# Design review: a nanobody against a polyketide cyclase

Target, the polyketide cyclase from Mycobacterium aquaticum: MAKARRSFEGSTRSSASAPQVWDVWTDPPRWPGGIIESASIDREFGVGARITVKGKGGPATASTVTQVESPRLWTGTSSFPGLSMRFEHQIDSVPDGTILTERVIMAGPLAGLAAMFIGPRLATAFVSSTARIAEIAERH

Starting nanobody, numbered sequentially along the chain: QVQLQESGGGLVQPGGSLRLSCAASGTGSRLLAMGWYRQAPGKERELVASIFLNVFKNYAESVEGRFTISRDNVKNTLYLQMNSLKPEDTAMYYCRDGVSNSWGQGTQVTVSS

Computed backbone of the complex, before any changes:
């Protein structure tokens, strides 16, 4: 019996502090670089704001900010027919910096197919995107 | 059930182009998770390109940059545009609906001078 819920994640270790990472990770216009071509937000960062990101070689995708727990976690959610995707942006403080984790949780009848079609590429992309955020945060 | 019919195969010289079509019919067909596969003689069938939810496209490394998968919602048809064809692209090409796990009968592509 196939599971209806799947998750994928990627992480980067950074010397930046949690507030430094938070300031960058909640400011999409600063993200472009590496695998991110463009990123925008339709209002001030907070629950209900819509973030649109376009990666190289892929379509622009939008998510809505649904949970904010500064400076340690925020989530965005995207919905498709038969599939919901919750993107978690987690910052853990450690003795000499932080660990940034980006995670997607896929749910719904098409979650198994979504995991097969896009999951592994997302996990690789999350390592690159968290590295990009860390890089920006470390310059402040 | 979903029925799939491929067309557009043929004989072409190296460097040429072909456009494969996959017409879908039957109840419940929404083409949400579609793919093109190919099988050369003596080899296993391999994924060439896929499209999920009409937005997420994936390609085999050997065809990336040369092949483009697309979908026409009005005609309920999946396409594979194949450019810069090489002899190693020679194979029987199949369309698959991943939701229903249905396959077409295939269309032959032969790249030879």
């Amino acid at each position: 019996m196939a599971k209806a819920r799947r998750s994928f994640e990627g992480s980067t270790r950074s010397s930046a502090s949690a507030p430094q990472v938070w300031d960058v990770w909640t400011d999409p216009p600063r993200w472009p670089g590496g695998i991110i071509e463009s990123a925008s937000i339709d209002r001030e960062f907070g629950v209900g704001a819509r973030i649109t990101v376009k990666g190289k070689g892929g379509p622009a995708t939008a998510s809505t900010v649904t949970q904010v727990e500064s400076p340690r976690l925020w989530t965005g959610t995207s919905s498709f027919p038969g599939l919901s995707m919750r993107f978690e942006h987690q910052i853990d403080s450690v003795p000499d910096g932080t660990i940034l984790t980006e995670r997607v949780i896929m749910a719904g009848p098409l979650a198994g197919l979504a995991a097969m079609f896009i999951g592994p590429r997302l996990a690789t992309a999350f390592v690159s995107s968290t590295a990009r955020i860390a890089e920006i945060a470390e310059r402040h | 059930q979903v029925q799939l019919q491929e067309s557009g195969g043929g004989l072409v010289q190296p460097g040429g182009s072909l456009r494969l079509s996959c017409a879908a019919s039957g109840t419940g067909s929404r083409l949400l998770a579609m793919g093109w596969y190919r099988q050369a003689p003596g080899k296993e069938r391999e994924l060439v390109a896929s499209i999920f939810l009409n937005v997420f496209k994936n390609y085999a490394e050997s065809v990336e940059g040369r092949f483009t998968i697309s979908r026409d919602n009005v005609k309920n048809t999946l396409y594979l545009q194949m450019n810069s064809l090489k002899p190693e692209d020679t194979a029987m090409y199949y369309c698959r609906d991943g939701v229903s796990n249905s396959w077409g009968q295939g269309t032959q592509v032969t790249v030879s001078s």

None of these binders was made or tested; the structures and binding effects are all predictions.

## CDR2 and its hydrophobic contacts

As a variant of the starting design, the first parent, F52R was predicted to be a weaker binder. In CDR2, the binder's F52 had rested against target L83, L113, A114 and F117. With arginine there, the binder could not be placed reliably, probably because these nonpolar residues offered nothing to offset a buried charge. The edit was dropped.

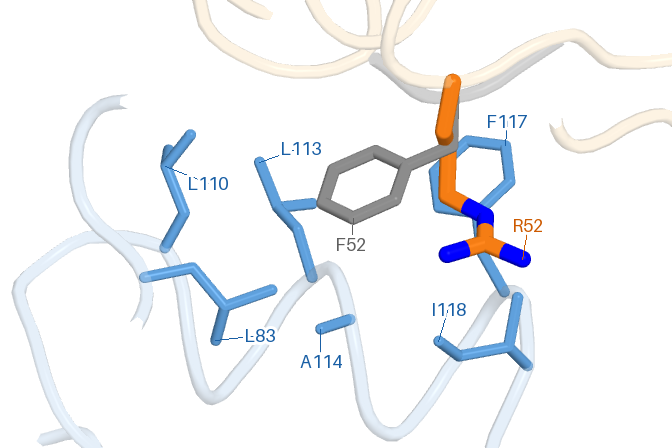
F52R laid onto the parent's pose, with the old side chain gray, the new one orange and target residues, including L83, L113, A114 and F117, blue. Each close-up shows one of several predicted models, with close polar atoms joined by dashes; only those that persist from model to model count as bonds in the text.

V55I, compared with the parent, was predicted to leave affinity about the same. The CDR2 valine had touched target P59. The longer isoleucine also reached target F80, and binder F52 picked up target I118, but these added contacts brought no clear benefit. The parent stayed.

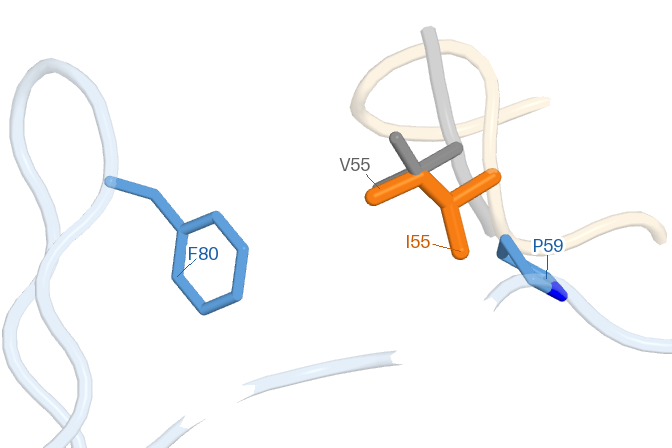
V55I beside target P59 and F80.

## The target helix around L113 and F117

Predicted binding after G98F was far stronger than the parent's. The CDR3 glycine had only grazed target L113, whereas phenylalanine lay against both L113 and F117. Binder L32, F52 and F56 gained contacts with target P81, L110 and P59 respectively, while binder A33 drew back from target F117. The ring probably covered hydrophobic helix surface that glycine had left exposed. This variant became the parent.

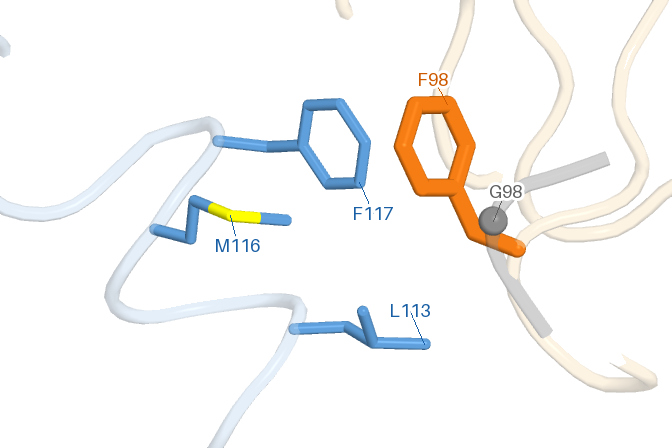
G98F beside target L113, M116 and F117.

The computed outcome of S50W with V55I was an improvement in binding over the parent. In CDR2, tryptophan met target F117 as serine had, and I55 again added target F80 to its contact with P59. Binder N58 lost hydrogen bonds to target R121 and the F117 backbone. Since V55I had been neutral earlier, broader aromatic contact at position 50 is a plausible cause, though S50W was never tried alone. Both edits were carried forward.

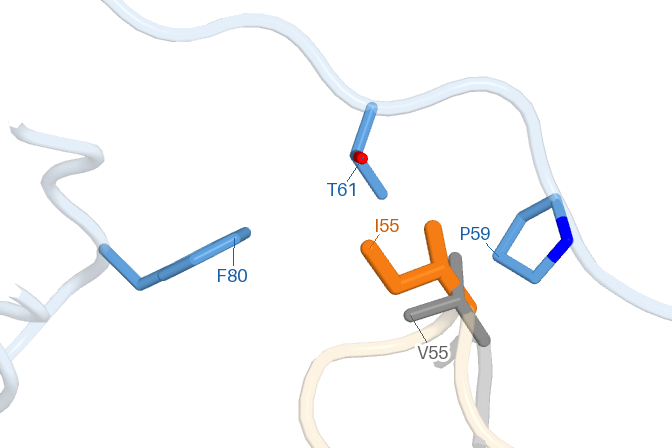
V55I with target P59, T61 and F80.

F52I amounted to a predicted downgrade from the new parent. Phenylalanine had spanned target L83, L110, L113, A114 and F117, while isoleucine met only F117 and I118. Binder L53 gained target L83 and L110, and binder F56 gained target M85, but binder L32 lost target P81. The rearrangement apparently could not replace the flat ring, and F52 was kept.

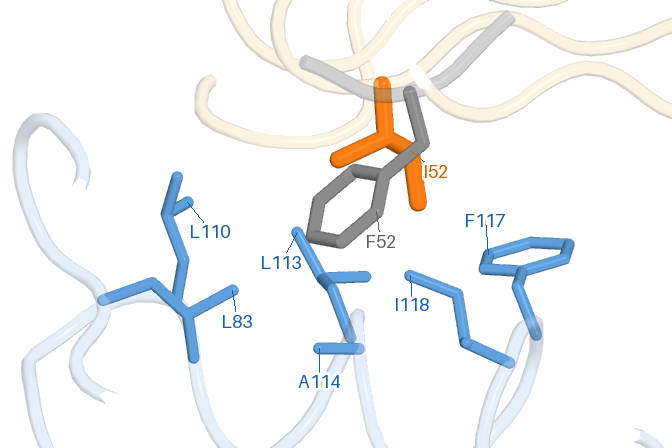
F52I among target L83, L110, L113, A114, F117 and I118.

As a variant of the parent, F98Y was predicted to be about as effective a binder. Either ring at this CDR3 position lay against target L113 and F117, suggesting that the site had room for a hydroxyl but gained nothing from it. The parent retained F98.

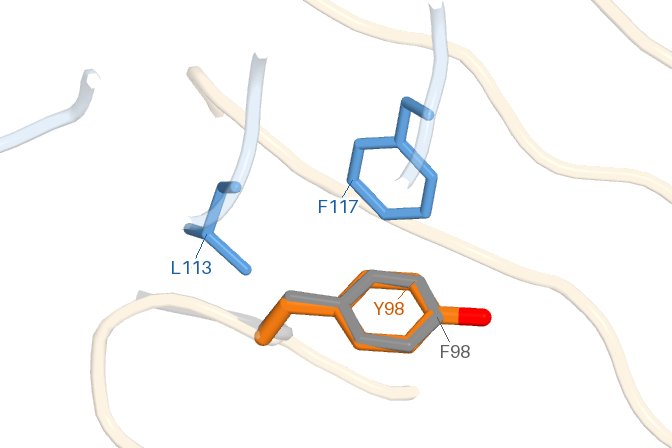
F98Y beside target L113 and F117.

## CDR1 and CDR2 between the target's strands and helix

L53E with F56R, compared with the parent, was predicted to reduce affinity sharply. In CDR2, L53 had contacted target F80, and F56 target I118. The variant had no dependable bound arrangement. Placing charges against nonpolar side chains was the likely cost, although the share of each edit is unknown. Neither was kept.

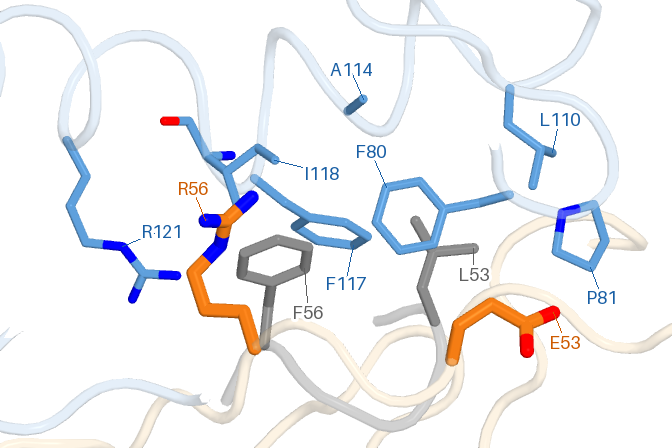
L53E and F56R laid onto the parent's pose, near target F80, P81, F117, I118 and R121.

Modelled binding after A33G was far weaker than the parent's. This CDR1 alanine had only brushed target L113 and F117, yet without its methyl group the binder's placement became uncertain. Such light contacts do not explain so large a loss; glycine may have loosened the backbone supporting nearby interface residues. Alanine stayed.

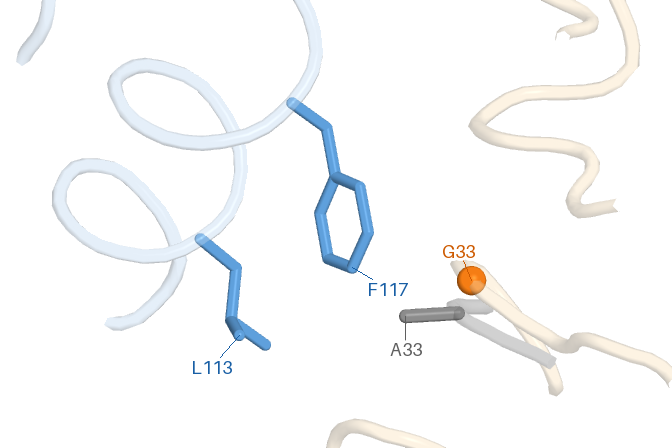
A33G near target L113 and F117.

The predicted outcome of F52M was a loss of binding relative to the parent. Methionine held target L113 and A114 but gave up the ring's contacts with L83, L110 and F117. Binder L53 gained target L110 and binder N58 met target R121. Although nonpolar, the flexible chain seemed to fill the site less well, and it was not adopted.

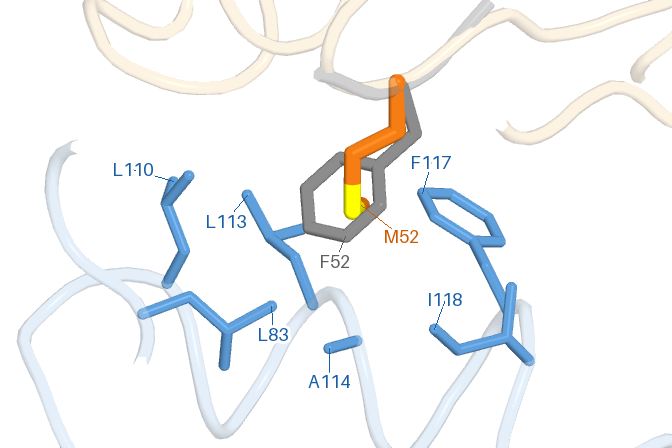
F52M among target L83, L110, L113, A114 and F117.

F52W with F98M amounted to a severe downgrade from the parent in predicted binding. Binder F52 had bridged target L83 and the helix, with binder F98 on target L113 and F117; the variant yielded no trustworthy complex. Tryptophan may have been too bulky, or methionine a poor substitute for a ring, but the effects could not be separated. Both edits were dropped.

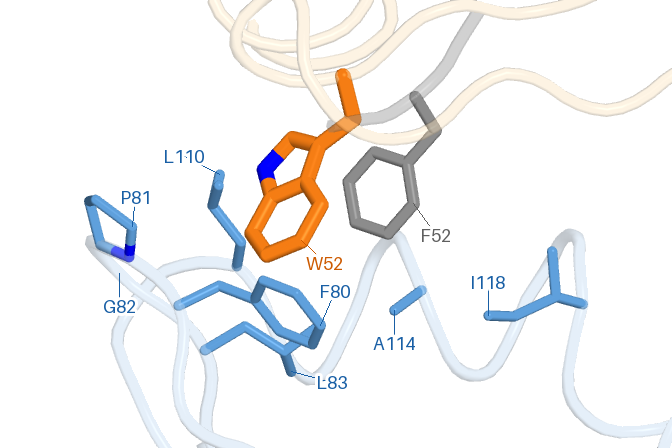
F52W near target F80, P81, L83, L110, A114 and I118.

As a variant of the parent, N54G was predicted to be a stronger binder. Neither residue at this CDR2 position touched the target consistently, so contacts do not account for the gain. Glycine permits backbone angles that other residues find costly, and it may have eased the turn between binder L53 and I55. This variant became the parent.

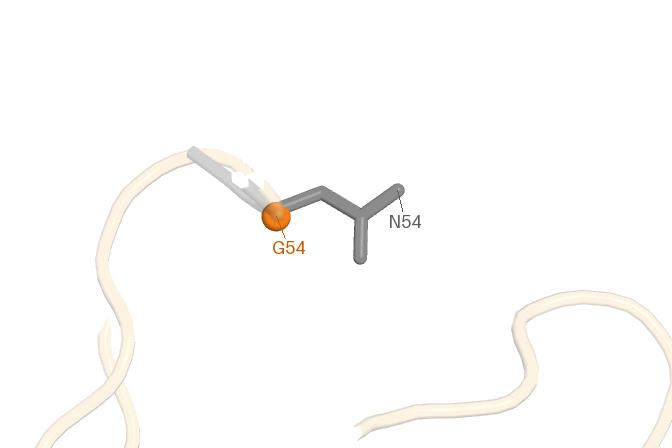
N54G, with no target residue close enough to be drawn.

F52S, compared with that parent, was predicted to reduce affinity greatly. The ring's contacts with target L83, L110, L113, A114 and F117 gave way to an unresolved binding mode. A small polar side chain presumably left this hydrophobic site unfilled. The edit was discarded.

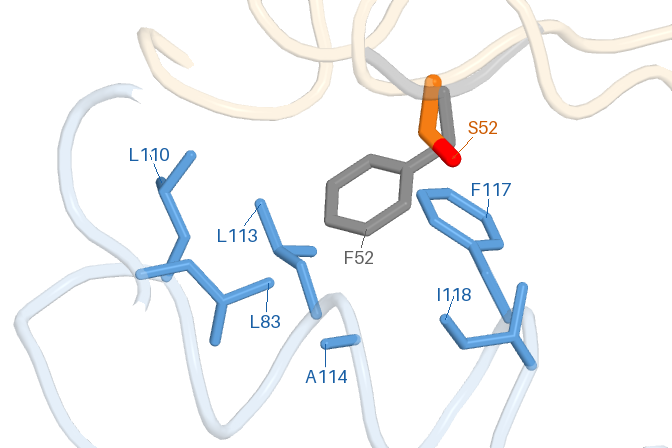
F52S laid onto the parent's pose, among target L83, L110, L113, A114 and F117.

## The target surface around P59, F80 and P81

Predicted binding after L53F with F98Y was weaker than the parent's. Binder L53 had contacted target F80; phenylalanine also reached P81, L83 and L110, while binder F52 lost the latter two. Binder F56 exchanged target P59 for F80 and M85, and binder Y98 kept target L113 and F117. With F98Y neutral in an earlier parent, competition between the rings at 52 and 53 is a reasonable but unproven explanation. Neither edit was kept.

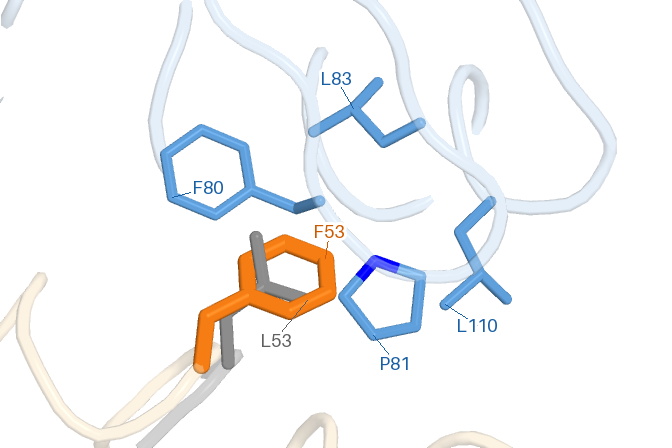
L53F beside target F80, P81, L83 and L110.

The computed outcome of I55Y was a loss of binding against the parent. Tyrosine touched target P59 and F80 just as isoleucine had, but its CDR2 neighbour F56 lost target P59 and T61. The larger side chain may have pushed that neighbour aside. I55 stayed.

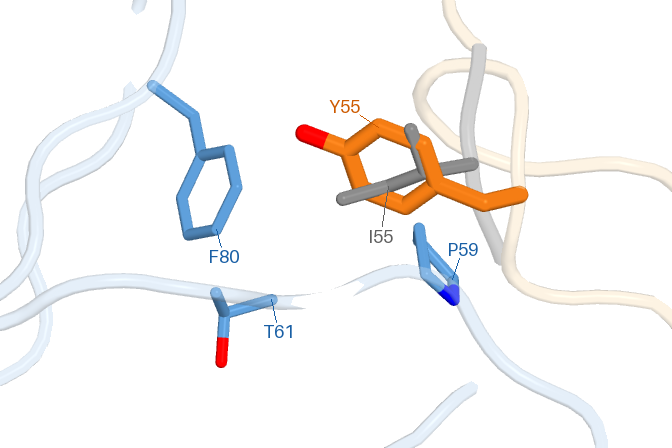
I55Y beside target P59, T61 and F80.

L32F amounted to a predicted downgrade from the parent. Both side chains at this CDR1 position met target P81 and L110, and binder F56 gained target F80. The contacts leave the loss unexplained, though a rigid ring may have fitted these loop residues less comfortably. The parent was unchanged.

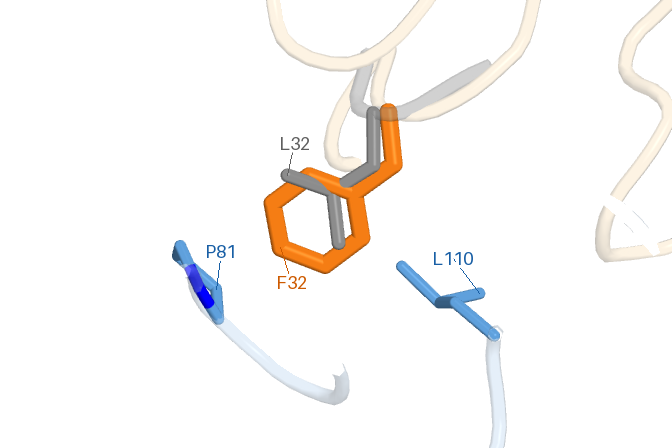
L32F beside target P81 and L110.

As a variant of the parent, L32I was predicted to be a weaker binder. Unlike leucine, isoleucine missed target P81 and scarcely reached L110. Binder F52 also lost target L110, and binder F56 lost target T61. Because the two side chains are isomers, shape was the likely difference. Leucine was retained.

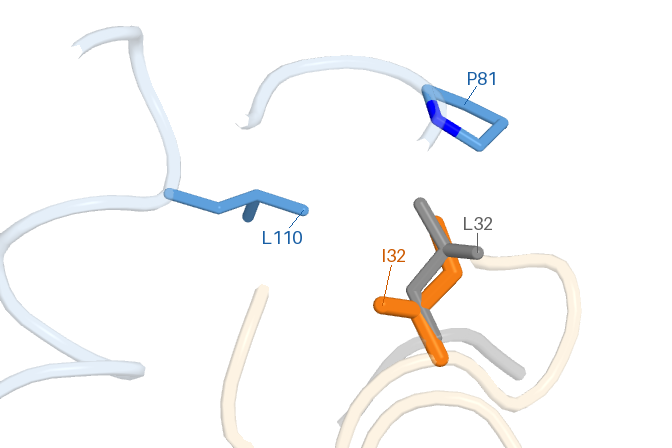
L32I near target P81 and L110.

L53I, compared with the parent, was predicted to reduce affinity. The contact with target F80 survived, but binder F56 lost target T61. Branching closer to the backbone may have shifted CDR2, although the contacts offer only a thin explanation. The edit was dropped.

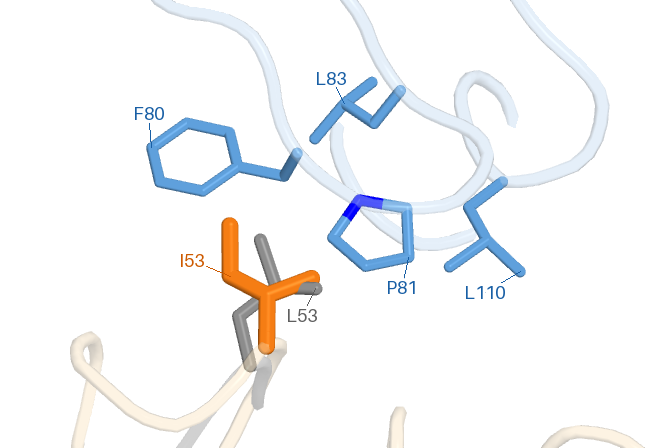
L53I with target F80, P81, L83 and L110.

Modelled binding after F52Y with F56L was far weaker than the parent's. Binder F52 had sat between target L83 and the helix, and binder F56 against target P59, T61 and I118; no convincing placement emerged for the variant. A buried hydroxyl at 52, reduced reach at 56, or both could have been responsible. Neither edit was carried forward.

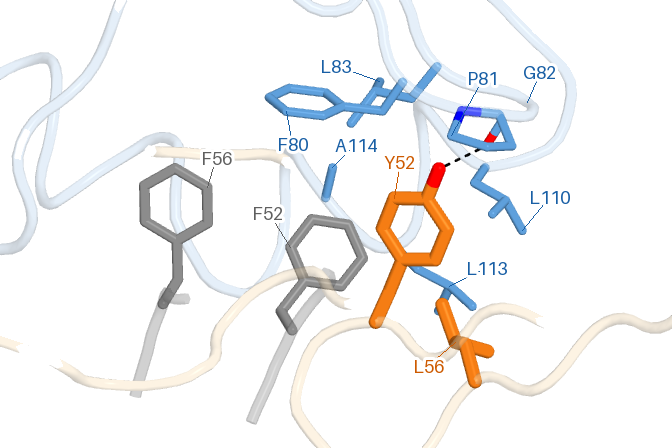
F52Y and F56L with target F80, P81, L83, L110, L113 and A114.

## The whole interface

The best design carried S50W, N54G, V55I and G98F, and was predicted to bind far better than the start, with a confidently modelled interface.

Final sequence: QVQLQESGGGLVQPGGSLRLSCAASGTGSRLLAMGWYRQAPGKERELVAWIFLGIFKNYAESVEGRFTISRDNVKNTLYLQMNSLKPEDTAMYYCRDFVSNSWGQGTQVTVSS

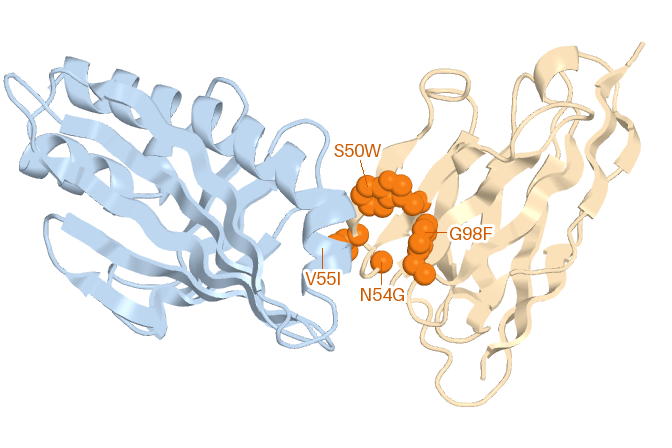
The final complex, with the target pale blue, the binder pale orange and side chains that differ from the start as orange spheres.

The predictions favor a closely fitted hydrophobic surface on the binder. At its centre, F52 covered target L83, L110, L113, A114 and F117, and every variant replacing it fared worse. Position 98 favored an aromatic ring, phenylalanine or tyrosine, against target L113 and F117. Binder W50, adopted together with I55, lay on target F117, I118 and R121. That arginine also supplied the polar contacts, hydrogen bonding to binder N58 and the K57 backbone.

Around this centre, the predictions favor leucine at 32 against target P81 and L110, leucine at 53 against target F80, and isoleucine or valine at 55 against target P59. Binder F56 covered target P59, T61 and I118, though it was never edited alone. Alanine at 33 and glycine at 54 were preferred despite little or no direct contact.

The predictions argue against charge or a smaller side chain at 52, paired charges at 53 and 56, glycine at 33, isoleucine at 32 or 53, and the bulkier rings tried at 32, 55 and probably 53.